Minibinder design against a Cro-like repressor from a Lactobacillaceae phage

The binder covers a surface made of the target's N-terminal tail, parts of its helices and the neighboring loops, where nonpolar side chains lie close to charged ones. The target is a phage Cro-like repressor from Lactobacillaceae, and the sequence used may be one domain of it. Every structure and every effect on binding described here comes from computation, and none has been measured.

Target sequence: MSFEVNLELIKTVRVKKGMSLTHMAEVLGLPSTDKYSRREKGEYRFRAVEIPAVAKELGIPYEKIFVSSLRKSKKESVSKHIHAQREEAVK

Starting binder, 88 residues: MRRRRRRRLSEAARALFEMFKSLYKRFDEEDALQIFQRIIRELAEEDKDDLRDFIRLAKRDDDKRAKKIIKKAIKEDKEIYDIYESVV

Computed backbone of the complex, before any changes:
Amino acid sequence: MSFEVNLELIKTVRVKKGMSLTHMAEVLGLPSTDKYSRREKGEYRFRAVEIPAVAKELGIPYEKIFVSSLRKSKKESVSKHIHAQREEAVK
Amino acid sequence: MRRRRRRRLSEAARALFEMFKSLYKRFDEEDALQIFQRIIRELAEEDKDDLRDFIRLAKRDDDKRAKKIIKKAIKEDKEIYDIYESVV
């Protein structure tokens, strides 16, 4: 029951536009390229202020940047298939 | 007290507010509320001045539905509610 940033869309659009991870880190004011890379991979969450900045830089409409996992699959669907989501306690 | 330096509204707060206004038109009230609760909580932890700017924008907006949703999201958190009450 939550909304998530559409990381797949962000990566797909960034790669299609030929934008580097370093460029995105600079756009967001991050101290290193790795910090952006980890956000795009889902190891860290994008901060609130970073979300509209990424959408604007990549030309992604705001309504596409958030996706609801609830609306895609009925809530009782347990198709969560458990990827090892415990990847990191970021921060 | 110290002068309220009208502080030019931060670009971050404006961008978040524009995003909010775009999003609530796409989602029903319950989903919009969830998104805002997340954004507002994160903003309060990241930069309370940006939170104040966001609230200032919300209080001055003429969209009554947007204001209702934002106020509802803020009421769940006492710290954020106190900040909301203090912003003019």

The starting design meets the target with helices 2 and 3. On helix 2, Ala12, Ala15, Leu16 and Met19 cover target Ala48, Val49, Ile51 and Pro52, and the helix continues past target Tyr62, Glu63 and Phe66. Helix 3 runs from target Phe3 to Arg45, Arg47 and Ala48. Mutations always refer to the binder, and each design is made from and compared with the working design, the best one so far.

A12F+F27E has a strongly negative predicted effect. Before the change, Ala12 sits against target Val49 and Phe27 against target Phe3, both on helix 2. Afterward the model cannot place the binder with confidence. A bulky ring may not fit the first site, and a carboxylate is a poor match for the aromatic second site, but either could be responsible.

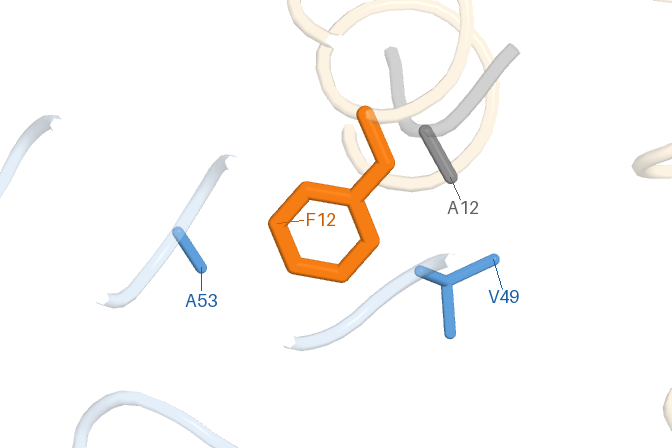
A12F beside target Val49 and Ala53, with the old side chain gray, the new one orange and target residues blue. Dashes in these pictures mark polar contacts in a single prediction; some don't hold up in repeat predictions, and the text doesn't count them.

E18L+M19N+R38K+E42L is computed to be very unfavorable. No reliable pose remains. Glu18 only grazes the target, but Met19 fills the space among target Ile51, Pro52, Tyr62 and Phe66, where a short polar asparagine seems ill suited. The design also replaces Arg38, which hydrogen-bonds to the backbone of target Phe3, and Glu42, which forms a salt bridge with target Arg45.

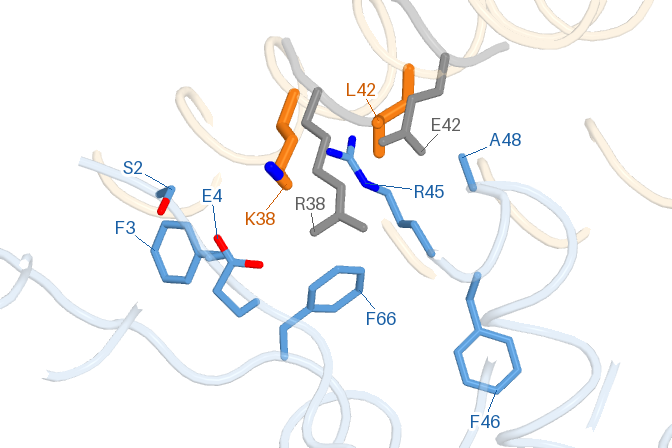
R38K and E42L near target Phe3, Arg45 and Ala48.

With A12V+A15V+E46W+D50V, predicted affinity is lower. The two alanines rest on target Val49 and Pro52, Glu46 hydrogen-bonds to the backbone of target Ala48, and Asp50 on helix 4 skims target Val49. Added bulk or loss of the hydrogen bond could matter, but the new pose is too uncertain to tell.

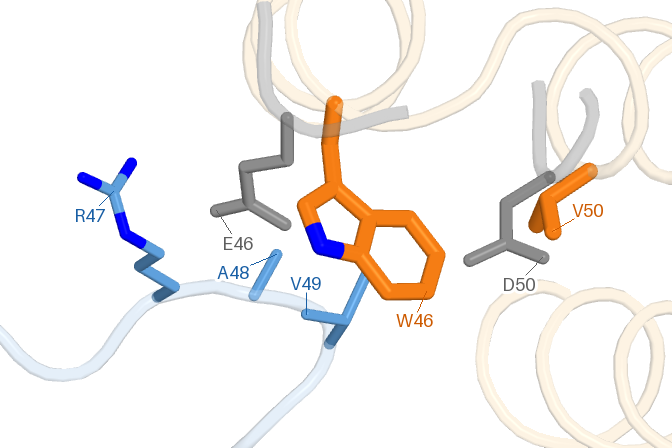
E46W and D50V with target Arg47, Ala48 and Val49.

M19K+E46R is predicted to be very harmful. Lysine brings a charge to the nonpolar site that Met19 occupies, and arginine replaces an acid lying against target Arg47. Both are plausible liabilities, and the complex has no dependable model that might separate them.

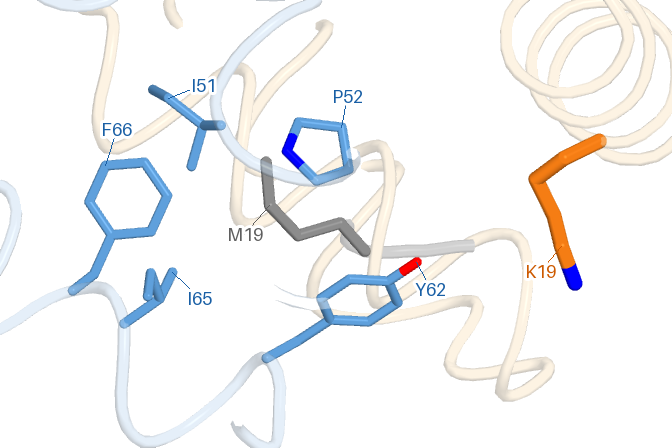
M19K, overlaid on the earlier pose, among target Ile51, Pro52, Tyr62 and Phe66.

S22R+I39Y is inferior by the score. Arg22 keeps the serine's contact with target Tyr62 and adds a salt bridge to target Glu63. On helix 3, Tyr39 reaches target Ala48 and Ile51 as well as Phe66, which the isoleucine already touches. However, binder Glu46 loses its hydrogen bond to target Ala48, so the larger side chains may gain their contacts at the expense of the surrounding fit.

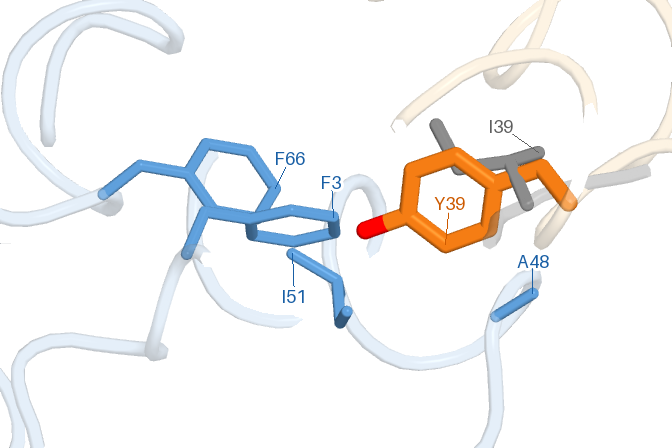
I39Y with target Phe3, Ala48, Ile51 and Phe66.

The predicted effect of A15F+I35L is negative. Phe15 stays on target Pro52 and extends to Lys56. On helix 3, Ile35 lies against target Phe3 and Phe66, whereas leucine holds neither consistently. The two side chains are isomers, which suggests that shape matters at position 35, although Phe15 may share the blame.

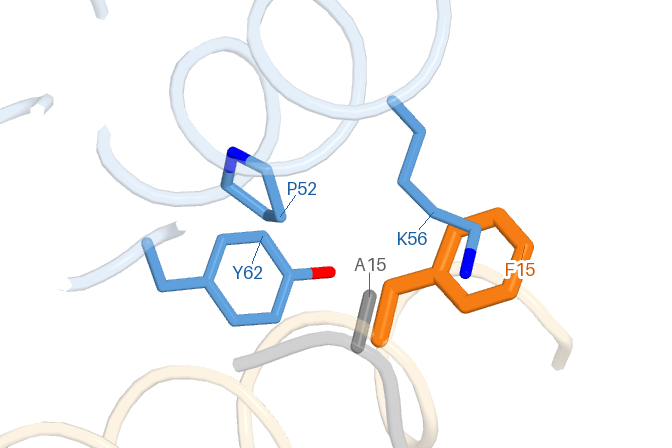
A15F near target Pro52, Lys56 and Tyr62.

A12V+L23A is computed to be unfavorable. Val12 retains the contact with target Val49, but Ala23 appears too short to reach target Glu63 and Phe66 as the leucine does. The binder shifts, its Asp31 leaves target Phe3, and its Arg38 trades the backbone hydrogen bond to that residue for simple packing.

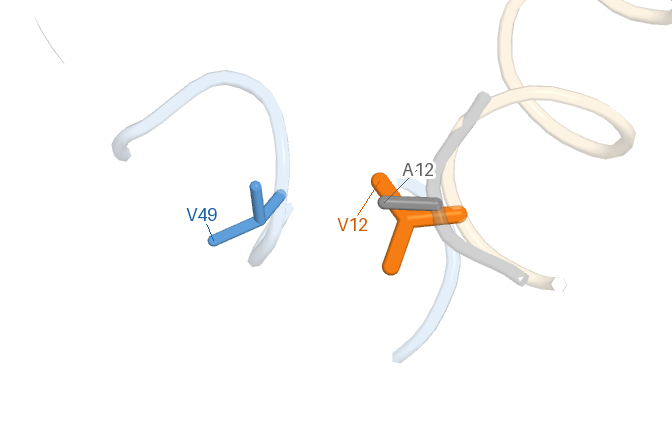
A12V beside target Val49, with the old binder overlaid on the new pose.

R26H gives higher predicted affinity. Arg26, on helix 2, both leans on target Glu63 and forms a salt bridge with it, and histidine keeps only the packing. The salt bridge is evidently dispensable. A compact ring may be easier to hold in place than a long flexible chain, though the contacts do not explain the gain. This becomes the working design.

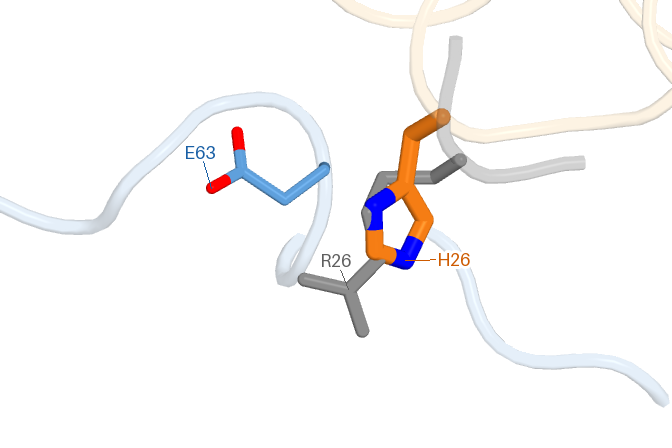
R26H next to target Glu63.

For L16H, the predicted effect is strongly negative. Leu16 on helix 2 covers target Ala48 and Pro52, and with histidine there the binder no longer settles into a credible pose. As a lone mutation, this is direct evidence about the position. The likely reason is that a polar ring finds no hydrogen-bonding partner among these nonpolar side chains.

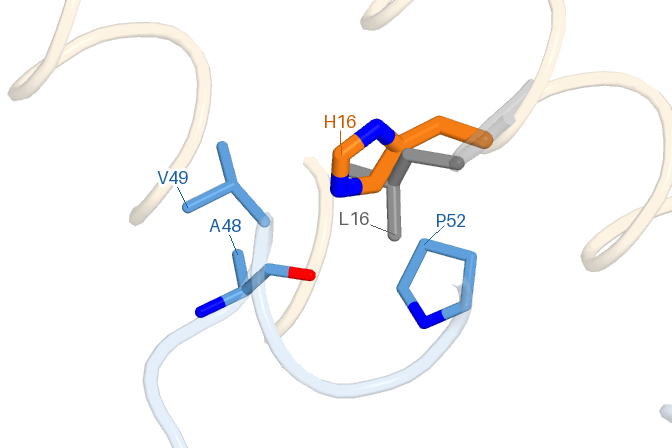
L16H facing target Ala48, Val49 and Pro52.

R7G is predicted to be harmless, with no real gain. Position 7 is on helix 1 and does not engage the target as either residue. Elsewhere, binder Glu46 replaces Leu43 in packing against target Ala48. The mutation is not kept.

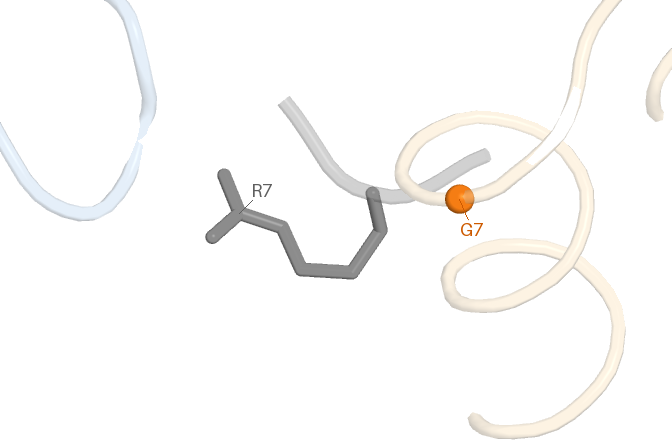
R7G, with the old binder overlaid on the new pose and no target residue near enough to draw.

F27R+D50N is superior by the score. Phe27 lies on target Phe3, whereas Arg27 hydrogen-bonds to the backbone of target Glu63 and rests against Glu63 and Ser68. Asn50, like the aspartate, only brushes target Val49. The pose shifts, and binder Ile39, Leu43 and Glu46 lose their packing on target Phe66, Ala48 and Arg47, respectively. The new polar anchor beside an acidic residue is the likelier source of the gain, but removing the charge at position 50 may contribute. Both mutations join the working design.

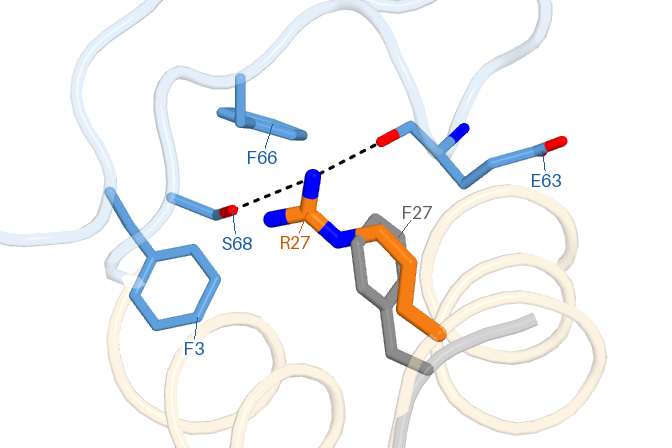
F27R with target Phe3, Glu63, Phe66 and Ser68, the old binder overlaid on the new pose.

Predicted affinity is much lower with R38A+E42Q+L43Y+E46W, all on helix 3. Ala38 nearly loses the arginine's contact with target Phe3, while the other positions gain on previously faint contacts. Gln42 hydrogen-bonds to the backbone of target Ala48, Tyr43 covers target Arg47 through Val49, and Trp46 lies on target Arg45 and Arg47. These additions do not account for the drop. One possibility is the removal of two acids facing a pair of arginines.

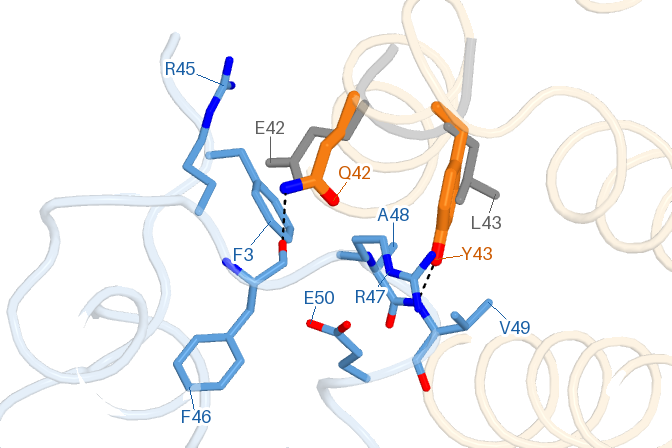
E42Q and L43Y along target Arg45 to Glu50, with the old binder overlaid on the new pose.

M19I+I35F is predicted to be harmful. Ile19 still meets target Pro52, Tyr62 and Phe66 but misses Ile51, which methionine reaches. Phe35 keeps both of the isoleucine's partners, target Phe3 and Phe66. Binder Ser22 moves from target Tyr62 to a hydrogen bond with the Glu63 backbone, and binder Gln34 gains one to target Ser2. The shorter reach at position 19 or the extra bulk at 35 may outweigh these bonds.

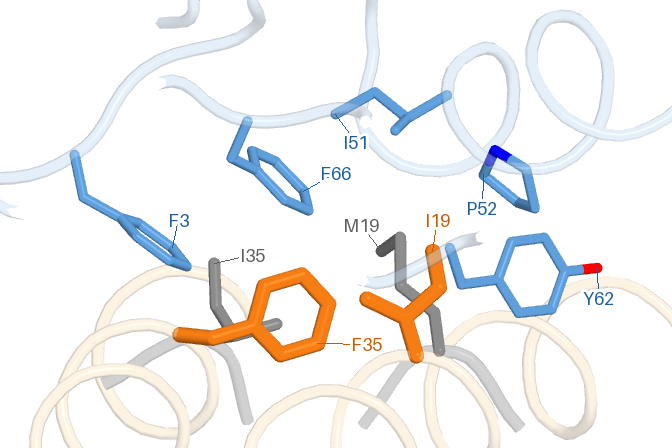
M19I and I35F with target Phe3, Ile51, Pro52, Tyr62 and Phe66.

L23V+R38Q+E42D+K68R has a positive predicted effect. Val23 touches target Phe66 as well as Glu63, where the leucine in the working design touches only Glu63. Gln38 adds target Ser2 to the contact with Phe3 and removes a positive charge near target Arg45, while Asp42 turns a faint contact with Arg45 into a salt bridge. Position 68, on helix 5, stays off the interface. Binder Glu18, Leu43 and Glu46 also settle against target Tyr62, Ala48 and Arg47. Better charge matching and a closer fit probably both help, and all four mutations are carried forward.

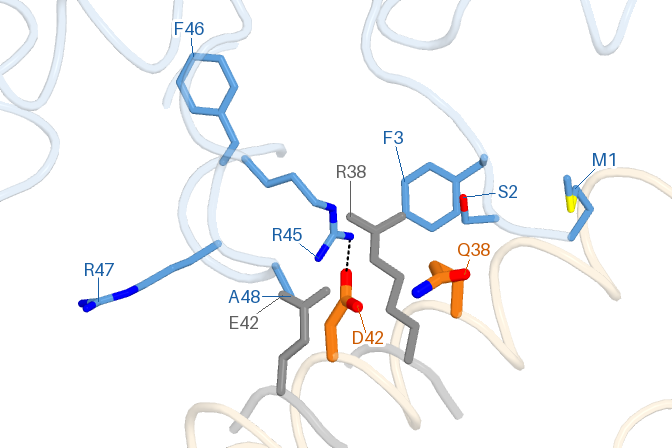
R38Q and E42D near target Ser2, Phe3 and Arg45.

R14K+R56L is computed to be about neutral. Neither site, on helices 2 and 4, has a lasting contact with the target before or after. Binder Ile39 regains target Phe66, while Gln38 and Asn50 lose their contacts. The working design stays as it is.

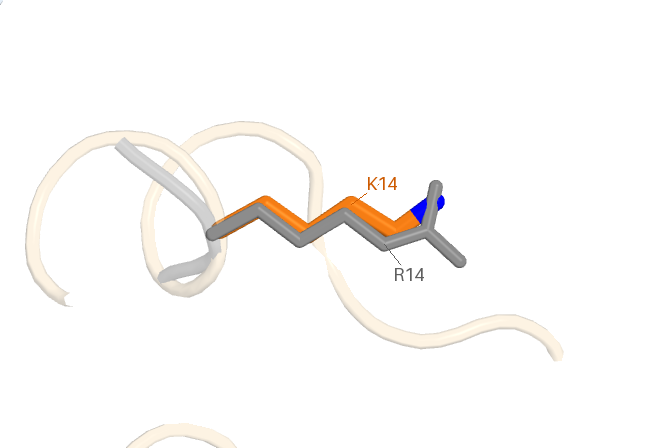
R14K, with no target residue near enough to draw.

R5P+Q34E+A44P+K48R is far inferior by the score. Positions 5 and 48 remain away from the target, Glu34 turns a marginal contact into packing on target Ser2 and Phe3, and Pro44 just reaches target Arg47. Binder Gln38 loses target Phe3, and Glu46 loses both its contact with target Arg47 and its hydrogen bond to the Ala48 backbone. Proline lacks the amide hydrogen that a helix needs, so Pro44 may distort this end of helix 3.

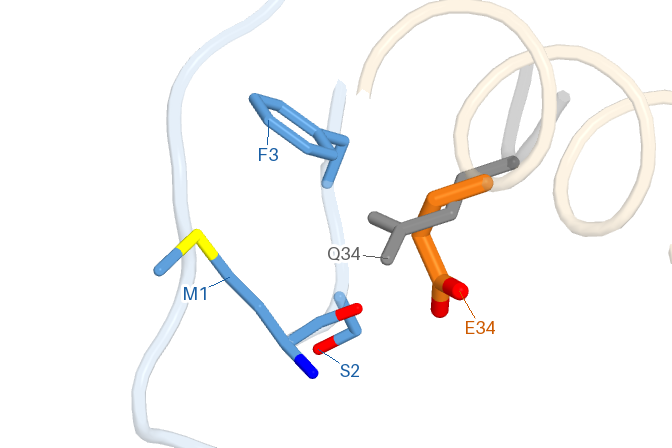
Q34E beside target Met1, Ser2 and Phe3, with the old binder overlaid on the new pose.

The predicted effect of L43K+E46K is strongly negative. Leu43 rests on target Ala48, and Glu46 lies against target Arg47 while bonding to the Ala48 backbone. Neither lysine keeps a stable contact, consistent with repulsion from the target's arginines. Binder Asp42 picks up a hydrogen bond to that backbone, apparently without making up the loss.

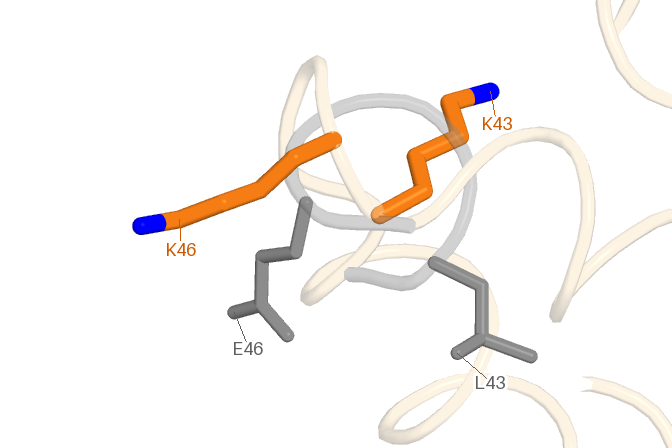
L43K and E46K, with the old binder overlaid on the new pose and no target residue near enough to draw.

D62G leaves predicted affinity essentially unchanged. The position lies in a binder loop, and neither aspartate nor glycine engages the target. It is not adopted.

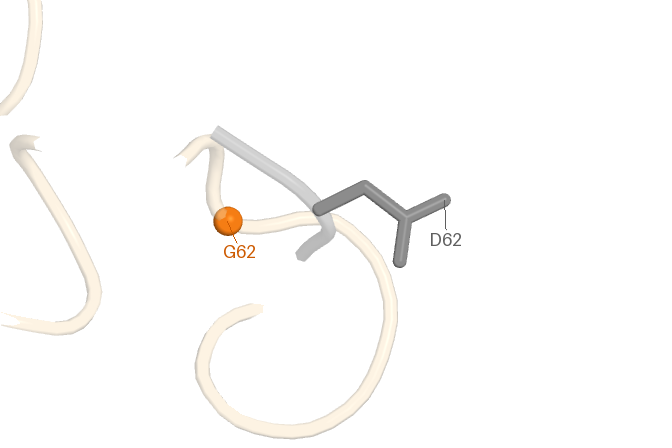
D62G, with the old binder overlaid on the new pose and no target residue near enough to draw.

E18D+I35P+I39F+L43M is computed to be highly unfavorable. The shorter Asp18 almost loses target Tyr62, and Pro35 keeps target Phe3 but gives up Phe66. Phe39 gains target Ala48, while Met43 has a much looser hold on it than leucine. Binder Val23 and Arg27 also stop packing on target Glu63. A proline within helix 3 could explain such widespread loosening, but it is not tested alone.

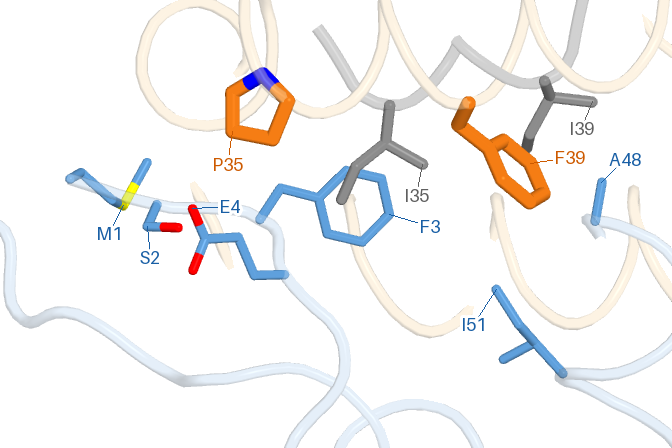
I35P and I39F near target Phe3, Ala48 and Ile51, with the old binder overlaid on the new pose.

The best design overall carries L23V+R26H+F27R+R38Q+E42D+D50N+K68R. It is far superior to the start by the score, and its interface is predicted with confidence.

Final binder: MRRRRRRRLSEAARALFEMFKSVYKHRDEEDALQIFQQIIRDLAEEDKDNLRDFIRLAKRDDDKRAKRIIKKAIKEDKEIYDIYESVV

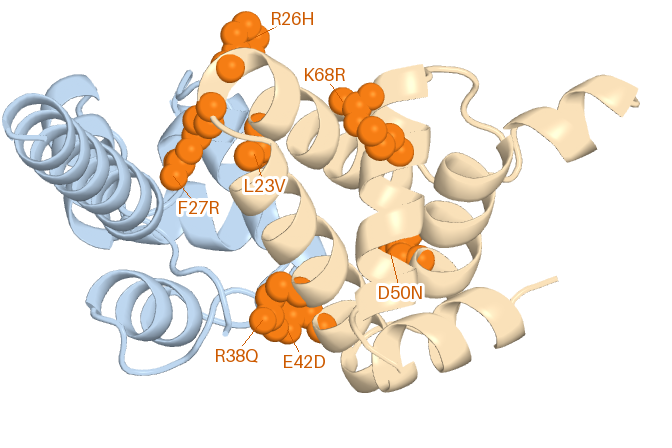
The final complex, with the target pale blue, the binder pale orange and the side chains that differ from the start as orange spheres.

The predictions favor a nonpolar face on binder helix 2 over target Ala48, Val49, Ile51, Pro52, Tyr62 and Phe66. That means Leu16, a long flexible Met19, alanines at 12 and 15, and a modest aliphatic residue such as Val23. Around target Glu63 they favor polar partners, with Ser22 and Arg27 hydrogen bonding and His26 packing. On helix 3, Ile35 spans target Phe3 and Phe66, neutral Gln38 meets the target's N-terminus, Leu43 covers target Ala48, and the acids Asp42 and Glu46 face target Arg45 and Arg47.

The predictions argue against polar or charged residues at 16 and 19, positive charge at 43 and 46, prolines in helix 3, and large aromatics added merely to make more contacts. Apart from Leu16 and His26, these preferences rest on grouped mutations and modelled contacts, so the share of each residue is uncertain. The changes tried at 7, 14, 56 and 62, away from the interface, make little predicted difference.